How does a binder grip a surface that mixes acidic side chains, exposed backbone and small hydrophobic patches? Each polar group it covers gives up water and needs a suitable partner in return. That is the problem posed to a nanobody by this site on the polymerase nucleotidyl transferase domain-containing protein of Gordonia rhizosphera.

Target sequence: MTRTNFCPATTIDGVDEAQMTVTADTTRLRGALATHADEVAEALSAAGVVHAHLFGSVARGDASADSDIDIYVVFSDTTPGRILMTTGGLTERLRRITNVRVDVVDETLGDPRVLETARKDLIPLESILT

Starting nanobody: QVQLQESGGGLVQPGGSLRLSCAASGDVSNAKAMGWYRQSPGKQRELVATIGKSGRTLHVYSVKGRFTISRENAKNAWYLQMNSLKPEDTGVYYCHAAFGLRTQSWGQGTQVTVSS

Structure prediction before any mutation:
């Protein structure tokens, strides 16, 4: 019976509860990173990334089944031309390692509007890769 | 563990200047990058500028042309010259050193307040 599955003492709209707590998809996506932590860290380091953060829905805790892992990266000792090629290769490598969609955004070539939004949700990636 | 200490923060009027200094205790020769981050009220800590081993710098768009990061290897120090300060530059400024993706060092922070 549908009413017996209803939890009336809470606002058991799945969407509402996801907005207030970490969703199962958030846990799954963070887990994809944590499970492959050494390989993820190596891929970032090999690309010249000196600091990285999660942002977006995975960082906020409200990811859904269709969400990407969004990563903000800081490169050192490189040029804009190399960043373009490196970011593309890094994105592809991280997708292969984690078997989920990953997007990489950097300060130099990133869309300013995306970067501004990302700065509101940053979580240091090393806190996930422990 | 390298310890980092900021200095040079303070209260300044819009259009003014400040120079932040970061002094490191211990060996930073292995650092891949040094930098400055800031945290404004109600926001997360964000990058301001970074300088790599080669001396190549990166400044975020909102400070480009106004702020300049530099380093002085002989003194184990790096600096942030902040000119044309605006109220939105108000925040706690942290110096930073990256030795590896999982090995980051931070200072305790210095307050910069820009108010009319």
């Amino acid at each position: 019976m549908t009413r017996t599955n209803f939890c009336p003492a809470t606002t058991i709209d799945g969407v509402d509860e996801a907005q207030m707590t970490v969703t199962a998809d958030t846990t799954r996506l963070r887990g994809a990173l944590a499970t492959h932590a050494d390989e993820v860290a190596e891929a970032l380091s090999a690309a010249g990334v000196v600091h990285a953060h999660l942002f977006g829905s995975v960082a906020r805790g409200d990811a859904s089944a269709d969400s990407d892992i969004d990563i903000y990266v800081v490169f050192s000792d490189t040029t804009p031309g190399r960043i373009l090629m490196t970011t593309g290769g890094l994105t592809e490598r991280l997708r292969r390692i984690t078997n989920v969609r990953v997007d990489v955004v950097d300060e130099t070539l990133g869309d300013p509007r995306v970067l501004e939004t990302a700065r509101k949700d940053l979580i240091p990636l090393e806190s996930i890769l422990t | 563990q390298v310890q980092l200490q900021e200095s040079g923060g303070g209260l300044v009027q819009p259009g003014g200047s400040l120079r932040l200094s970061c002094a490191a205790s211990g060996d930073v020769s292995n650092a891949k990058a040094m930098g400055w981050y800031r945290q404004s009220p109600g926001k997360q800590r964000e990058l301001v500028a970074t300088i790599g081993k080669s001396g190549r710098t990166l400044h975020v768009y909102s400070v480009k042309g106004r702020f300049t990061i530099s380093r002085e290897n002989a003194k184990n120090a790096w600096y942030l010259q902040m000119n044309s300060l605006k109220p939105e530059d108000t925040g706690v400024y942290y110096c930073h050193a990256a030795f590896g993706l999982r090995t980051q060092s931070w200072g305790q922070g210095t307050q910069v307040t820009v108010s009319s």

Residues are numbered sequentially along each chain, not by an antibody scheme. All structures here are computed, so every effect on binding is a prediction rather than a measurement. Each round makes one swap in the working design, the best nanobody so far.

Q: Binder R102, in CDR3, forms a salt bridge with target D38 and rests against A41. Where does R102K land relative to the working design?

A: Far below it in predicted binding, with no reliable docked arrangement. Lysine keeps the charge, so arginine's reach or broad guanidinium group probably matters.

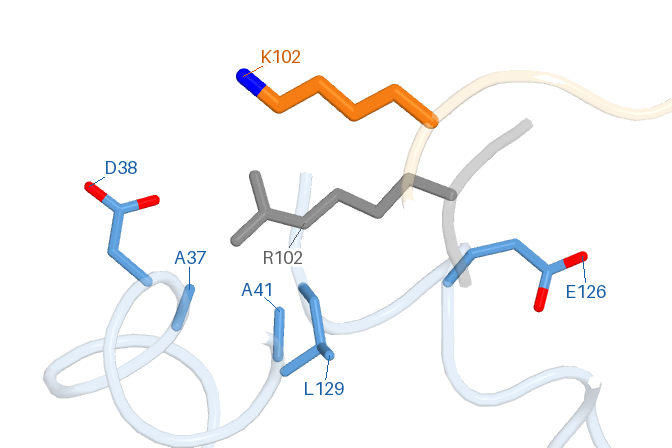
R102K overlaid on the earlier pose near target D38 and A41, with the old side chain gray, the new one orange and target residues blue. Only one of the repeated predictions is pictured each time, with dashes for its possible hydrogen bonds; some don't hold up in repeat predictions, and the text doesn't count them.

Q: Binder G52, in CDR2, grazes target S76 and D77. Can G52Y out-bind the working design?

A: No, it is predicted to fall far short. No convincing complex emerges, perhaps because a tyrosine ring cannot fit where the two loops approach.

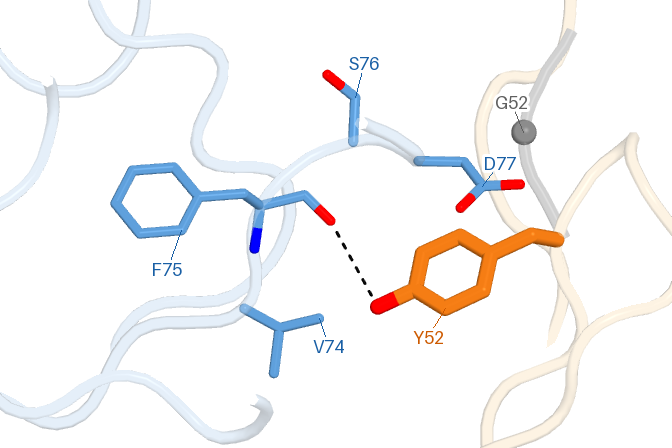
G52Y beside target V74, F75, S76 and D77.

Q: Binder R56, in CDR2, lies against target D77 and T78 and hydrogen-bonds to the T78 backbone. Does R56S bind more tightly or more loosely?

A: Much more loosely, the model predicts, and its placement is uncertain. Serine may be too short to cover this target loop.

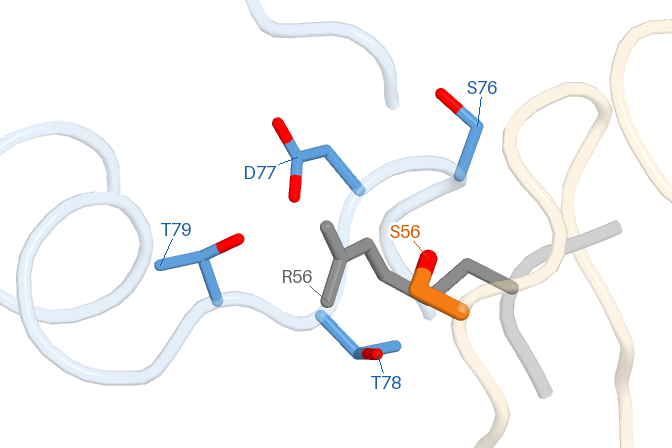
R56S beside target D77, T78 and T79.

Q: True or false: R102V, replacing the arginine that meets target D38 and A41, changes binding very little.

A: False; predicted binding deteriorates sharply, leaving no dependable pose. Valine lacks both the charge and the length that pairing with D38 seems to require.

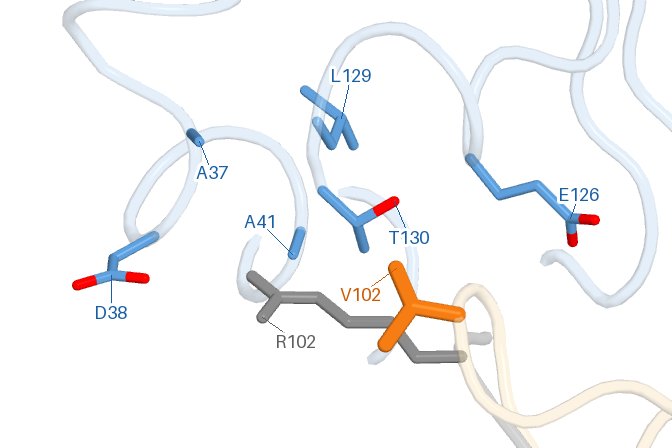
R102V near target D38, A41 and L129.

Q: Binder G100, in CDR3, only brushes target V50. How would G100I change the interaction?

A: It is expected to weaken it greatly. The model cannot settle on a complex; a branched side chain may crowd CDR3 or forbid a bend that glycine allows.

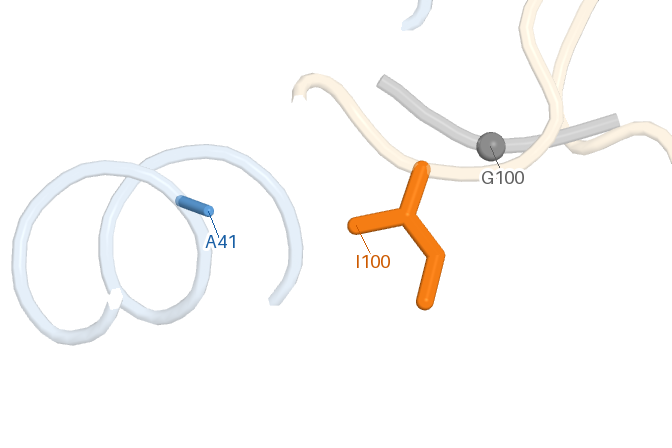
G100I near target A41.

Q: Binder A98, in CDR3, sits against target V50. Does A98S give the target a stronger partner?

A: Yes, a stronger one by prediction, and S98 joins the working design. Serine keeps the V50 contact and adds a hydrogen bond to its backbone, the likely source of the gain.

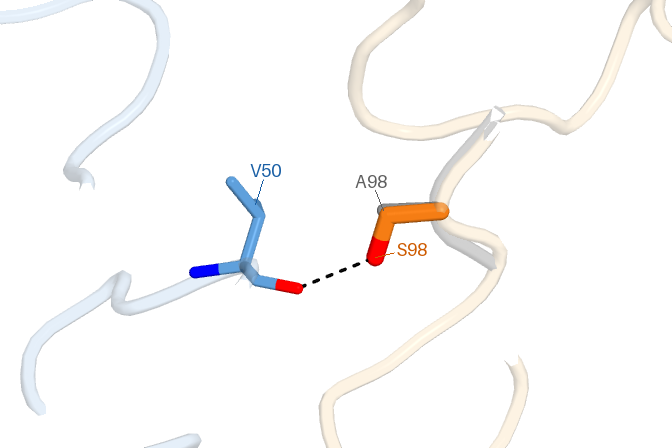
A98S beside target V50.

Q: Binder R56 still leans on target D77 and T78. Where does R56Q land relative to the working design?

A: Far below it, as computed. Glutamine touches target D77 and hydrogen-bonds to D77, T79 and the T78 backbone. However, backbone hydrogen bonds from binder K32 to target S76 and binder K53 to target D77 vanish, as does binder L47's contact with target V74. These losses apparently outweigh the new bonds.

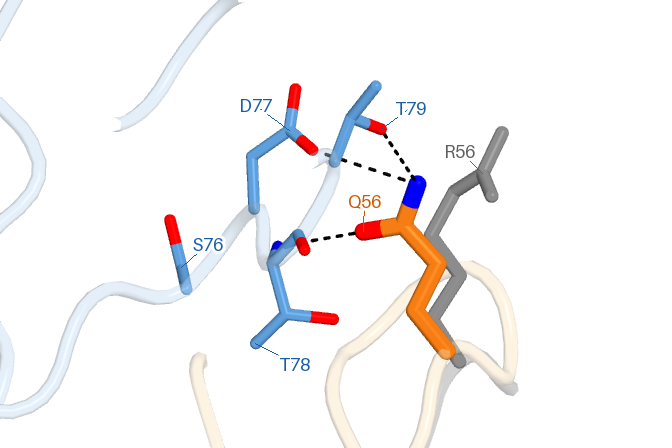
R56Q beside target S76, D77, T78 and T79.

Q: Binder G55, in CDR2, makes only glancing contact with target D77. Can G55P out-bind the working design?

A: No, its modelled binding falls far short, with no trustworthy pose. Proline restricts the backbone and may distort the CDR2 turn.

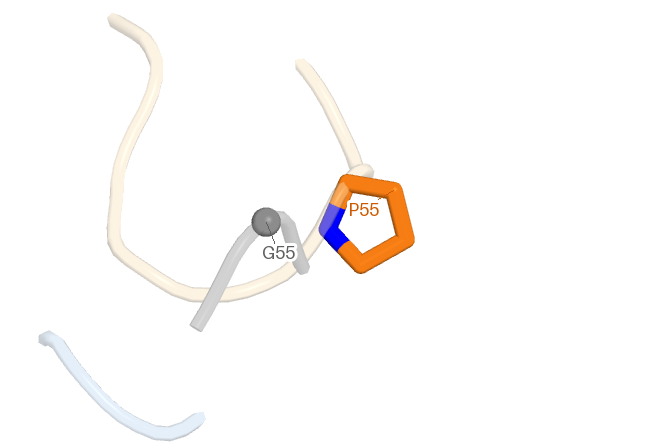
G55P, with no target residue close enough to be drawn.

Q: Binder S54, in CDR2, nestles against target D77, hydrogen-bonding through both backbone and side chain. Does S54A bind more tightly or more loosely?

A: Neither; it is predicted to bind about as well, and serine stays. Alanine keeps the packing and backbone bond, while binder R56 gains a backbone bond to target D77. The hydroxyl seems dispensable, or its loss is offset.

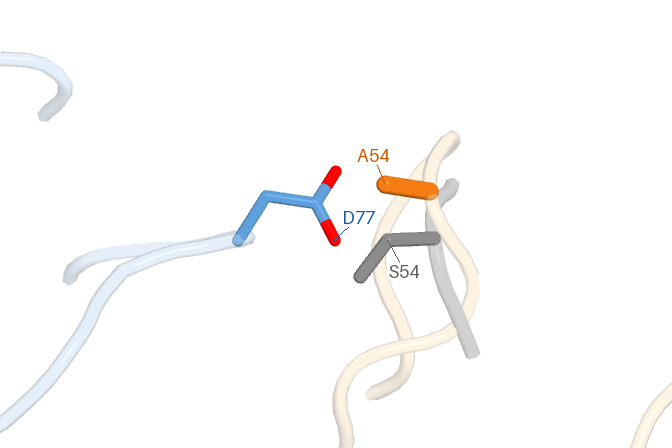
S54A beside target D77.

Q: Binder S98 touches target V50 and hydrogen-bonds to its backbone. True or false: S98F changes binding very little.

A: False; predicted binding improves, and F98 is carried forward. The hydrogen bond goes, but the ring covers target V49 as well as V50, suggesting that burying this hydrophobic patch is worth more. Other shifts may contribute: binder Q44, L47 and L58 gain contacts with target L122, H51 and V74, respectively, while binder K32, E46 and L101 lose contacts with target S76, R119 and L44.

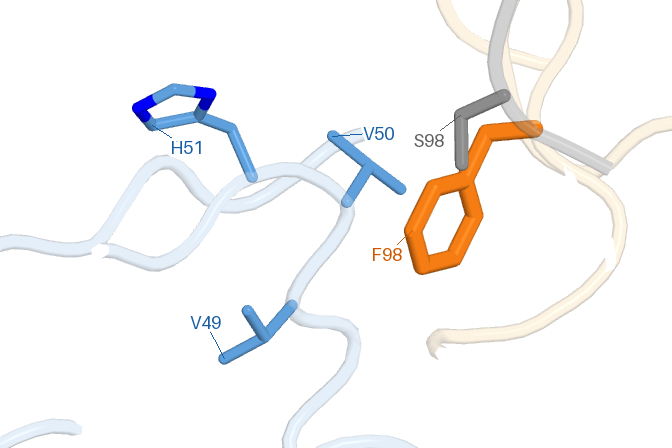
S98F beside target V49, V50 and H51.

Q: Binder R56 now lies along target D77 and T79. How would R56K change the interaction?

A: The prediction is a much weaker one. Lysine scarcely reaches the target loop, and binder K53 and S54 lose their backbone bonds to target D77. Positive charge alone seems insufficient to keep CDR2 seated.

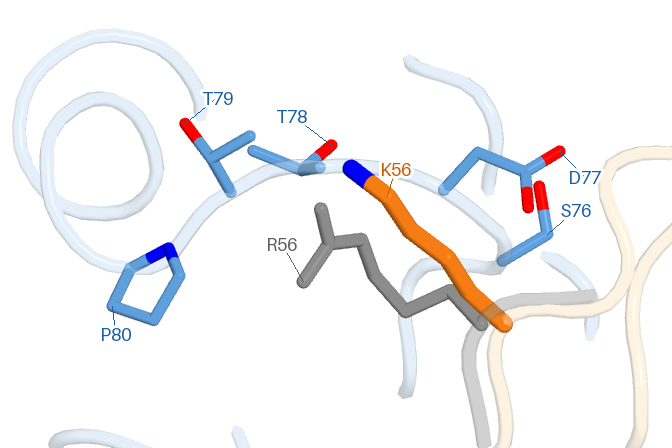
R56K near target S76, D77 and T79.

Q: Binder S54 still packs against and hydrogen-bonds to target D77. Does S54T give the target a stronger partner?

A: No, an equivalent one in the model, so serine remains. Threonine preserves those interactions, and binder K32 regains its backbone bond to target S76. The extra methyl appears to fit without helping.

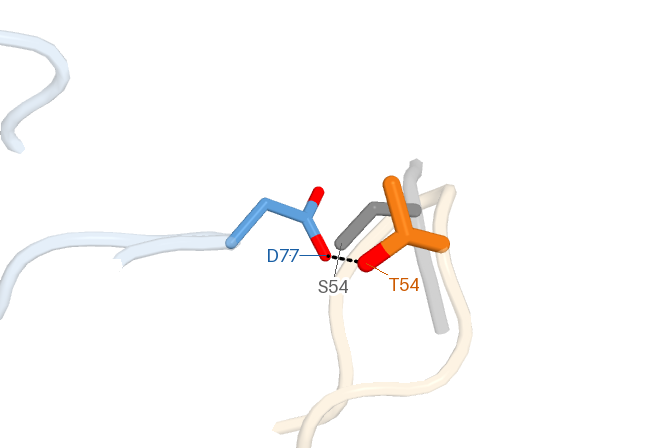
S54T beside target D77.

Q: Binder L101, in CDR3, rests on target A41 and E126. Where does L101R land relative to the working design?

A: Far below it in predicted binding, with no credible docking. Although acidic residues are nearby, this spot may need leucine's compact, nonpolar shape.

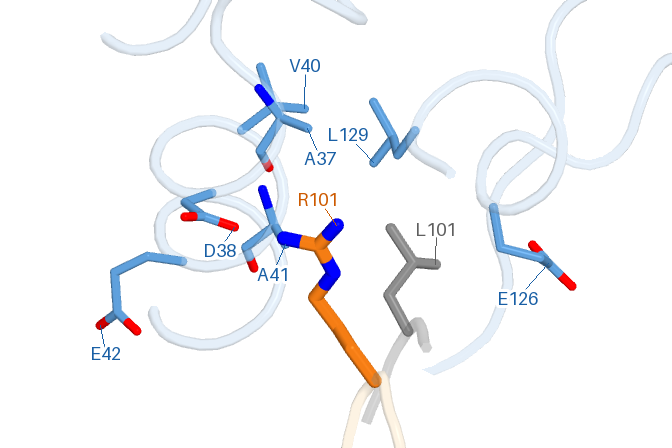
L101R overlaid on the earlier pose near target D38, A41 and E126.

Q: Binder G52 sits at the edge of contact with target S76 and D77. Can G52I out-bind the working design?

A: No, it is computed to fall far short. Isoleucine meets target S76, while binder Y37 and T50 gain contacts with target H53 and H51, respectively. But binder K53 and S54 lose their backbone bonds to target D77, and binder L47 leaves target V74. The added bulk probably pries CDR2 out of position.

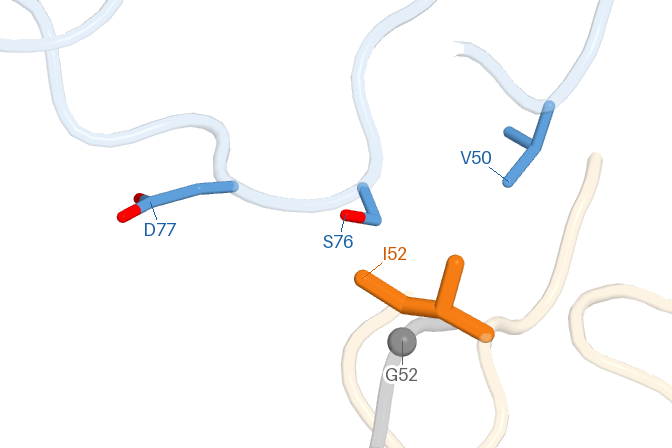
G52I near target V50, S76 and D77.

Q: R56N puts a short amide in place of the arginine lying on target D77 and T79. Is binding tighter or looser?

A: Much looser, by prediction. With no well-defined complex, contacts cannot explain the result, though asparagine plausibly lacks the reach to brace the loop.

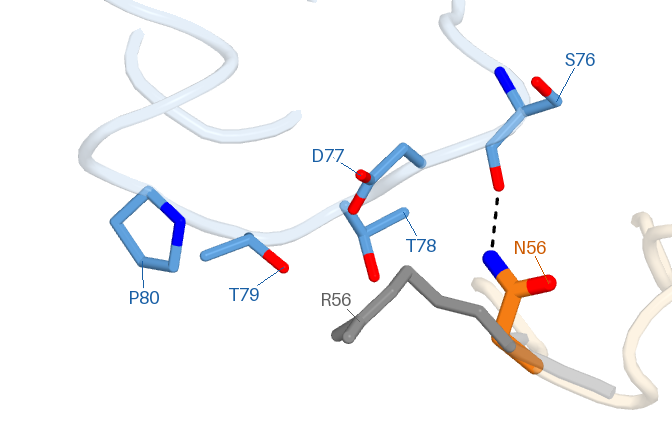
R56N near target D77, T78 and T79.

Q: True or false: with F98 in place, R56S, replacing the arginine against target D77 and T79, changes binding very little.

A: False; modelled binding deteriorates greatly. Serine hydrogen-bonds to target T78, which binder L58 now also touches. Yet binder K53 and S54 lose their backbone bonds to target D77, and binder Q44 parts from target L122. Again, a new local bond seems a poor trade for the grip on D77.

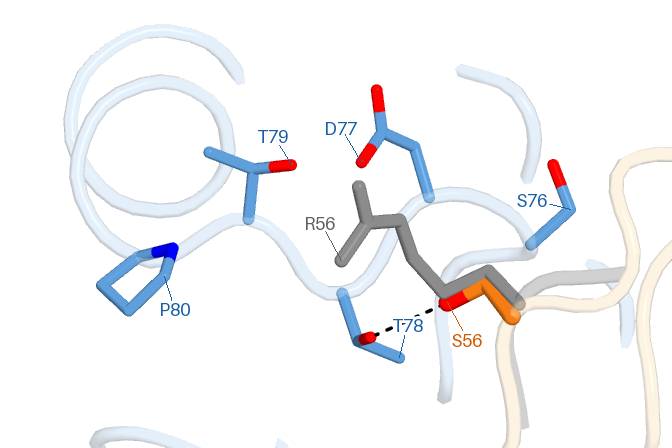
R56S in the F98 design, near target D77, T78 and T79.

The best design overall differs from the start only by A98F, reached by way of serine. It is predicted to bind far better than the starting nanobody, with a confidently modelled interface.

Final sequence: QVQLQESGGGLVQPGGSLRLSCAASGDVSNAKAMGWYRQSPGKQRELVATIGKSGRTLHVYSVKGRFTISRENAKNAWYLQMNSLKPEDTGVYYCHAFFGLRTQSWGQGTQVTVSS

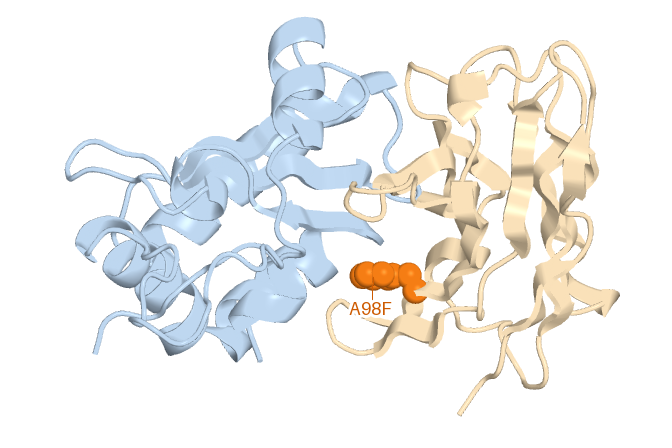
The whole final complex, with the target pale blue, the binder pale orange and the A98F side chain as orange spheres.

The predictions favor a binder that covers the target's hydrophobic patch while holding its acidic anchors. At binder position 98, phenylalanine over target V49 and V50 does best of the residues tried. Nearby, they favor leucine at 101 against target A41, and arginine at 102 paired with target D38. Binder Y37, L47, L58 and V60 add contacts across target H51, V74 and E107, though no swap tests them.

In CDR2, the favored arrangement has the backbones of binder K53 and S54 bonded to target D77, with arginine at 56 alongside. Position 54 accepts serine, alanine or threonine. The predictions argue against replacing binder R56 or R102, even with lysine, putting arginine at 101, adding bulk at G52 or G100, or placing proline at G55. Above all, they disfavor new contacts that come at the cost of the backbone bonds to target D77.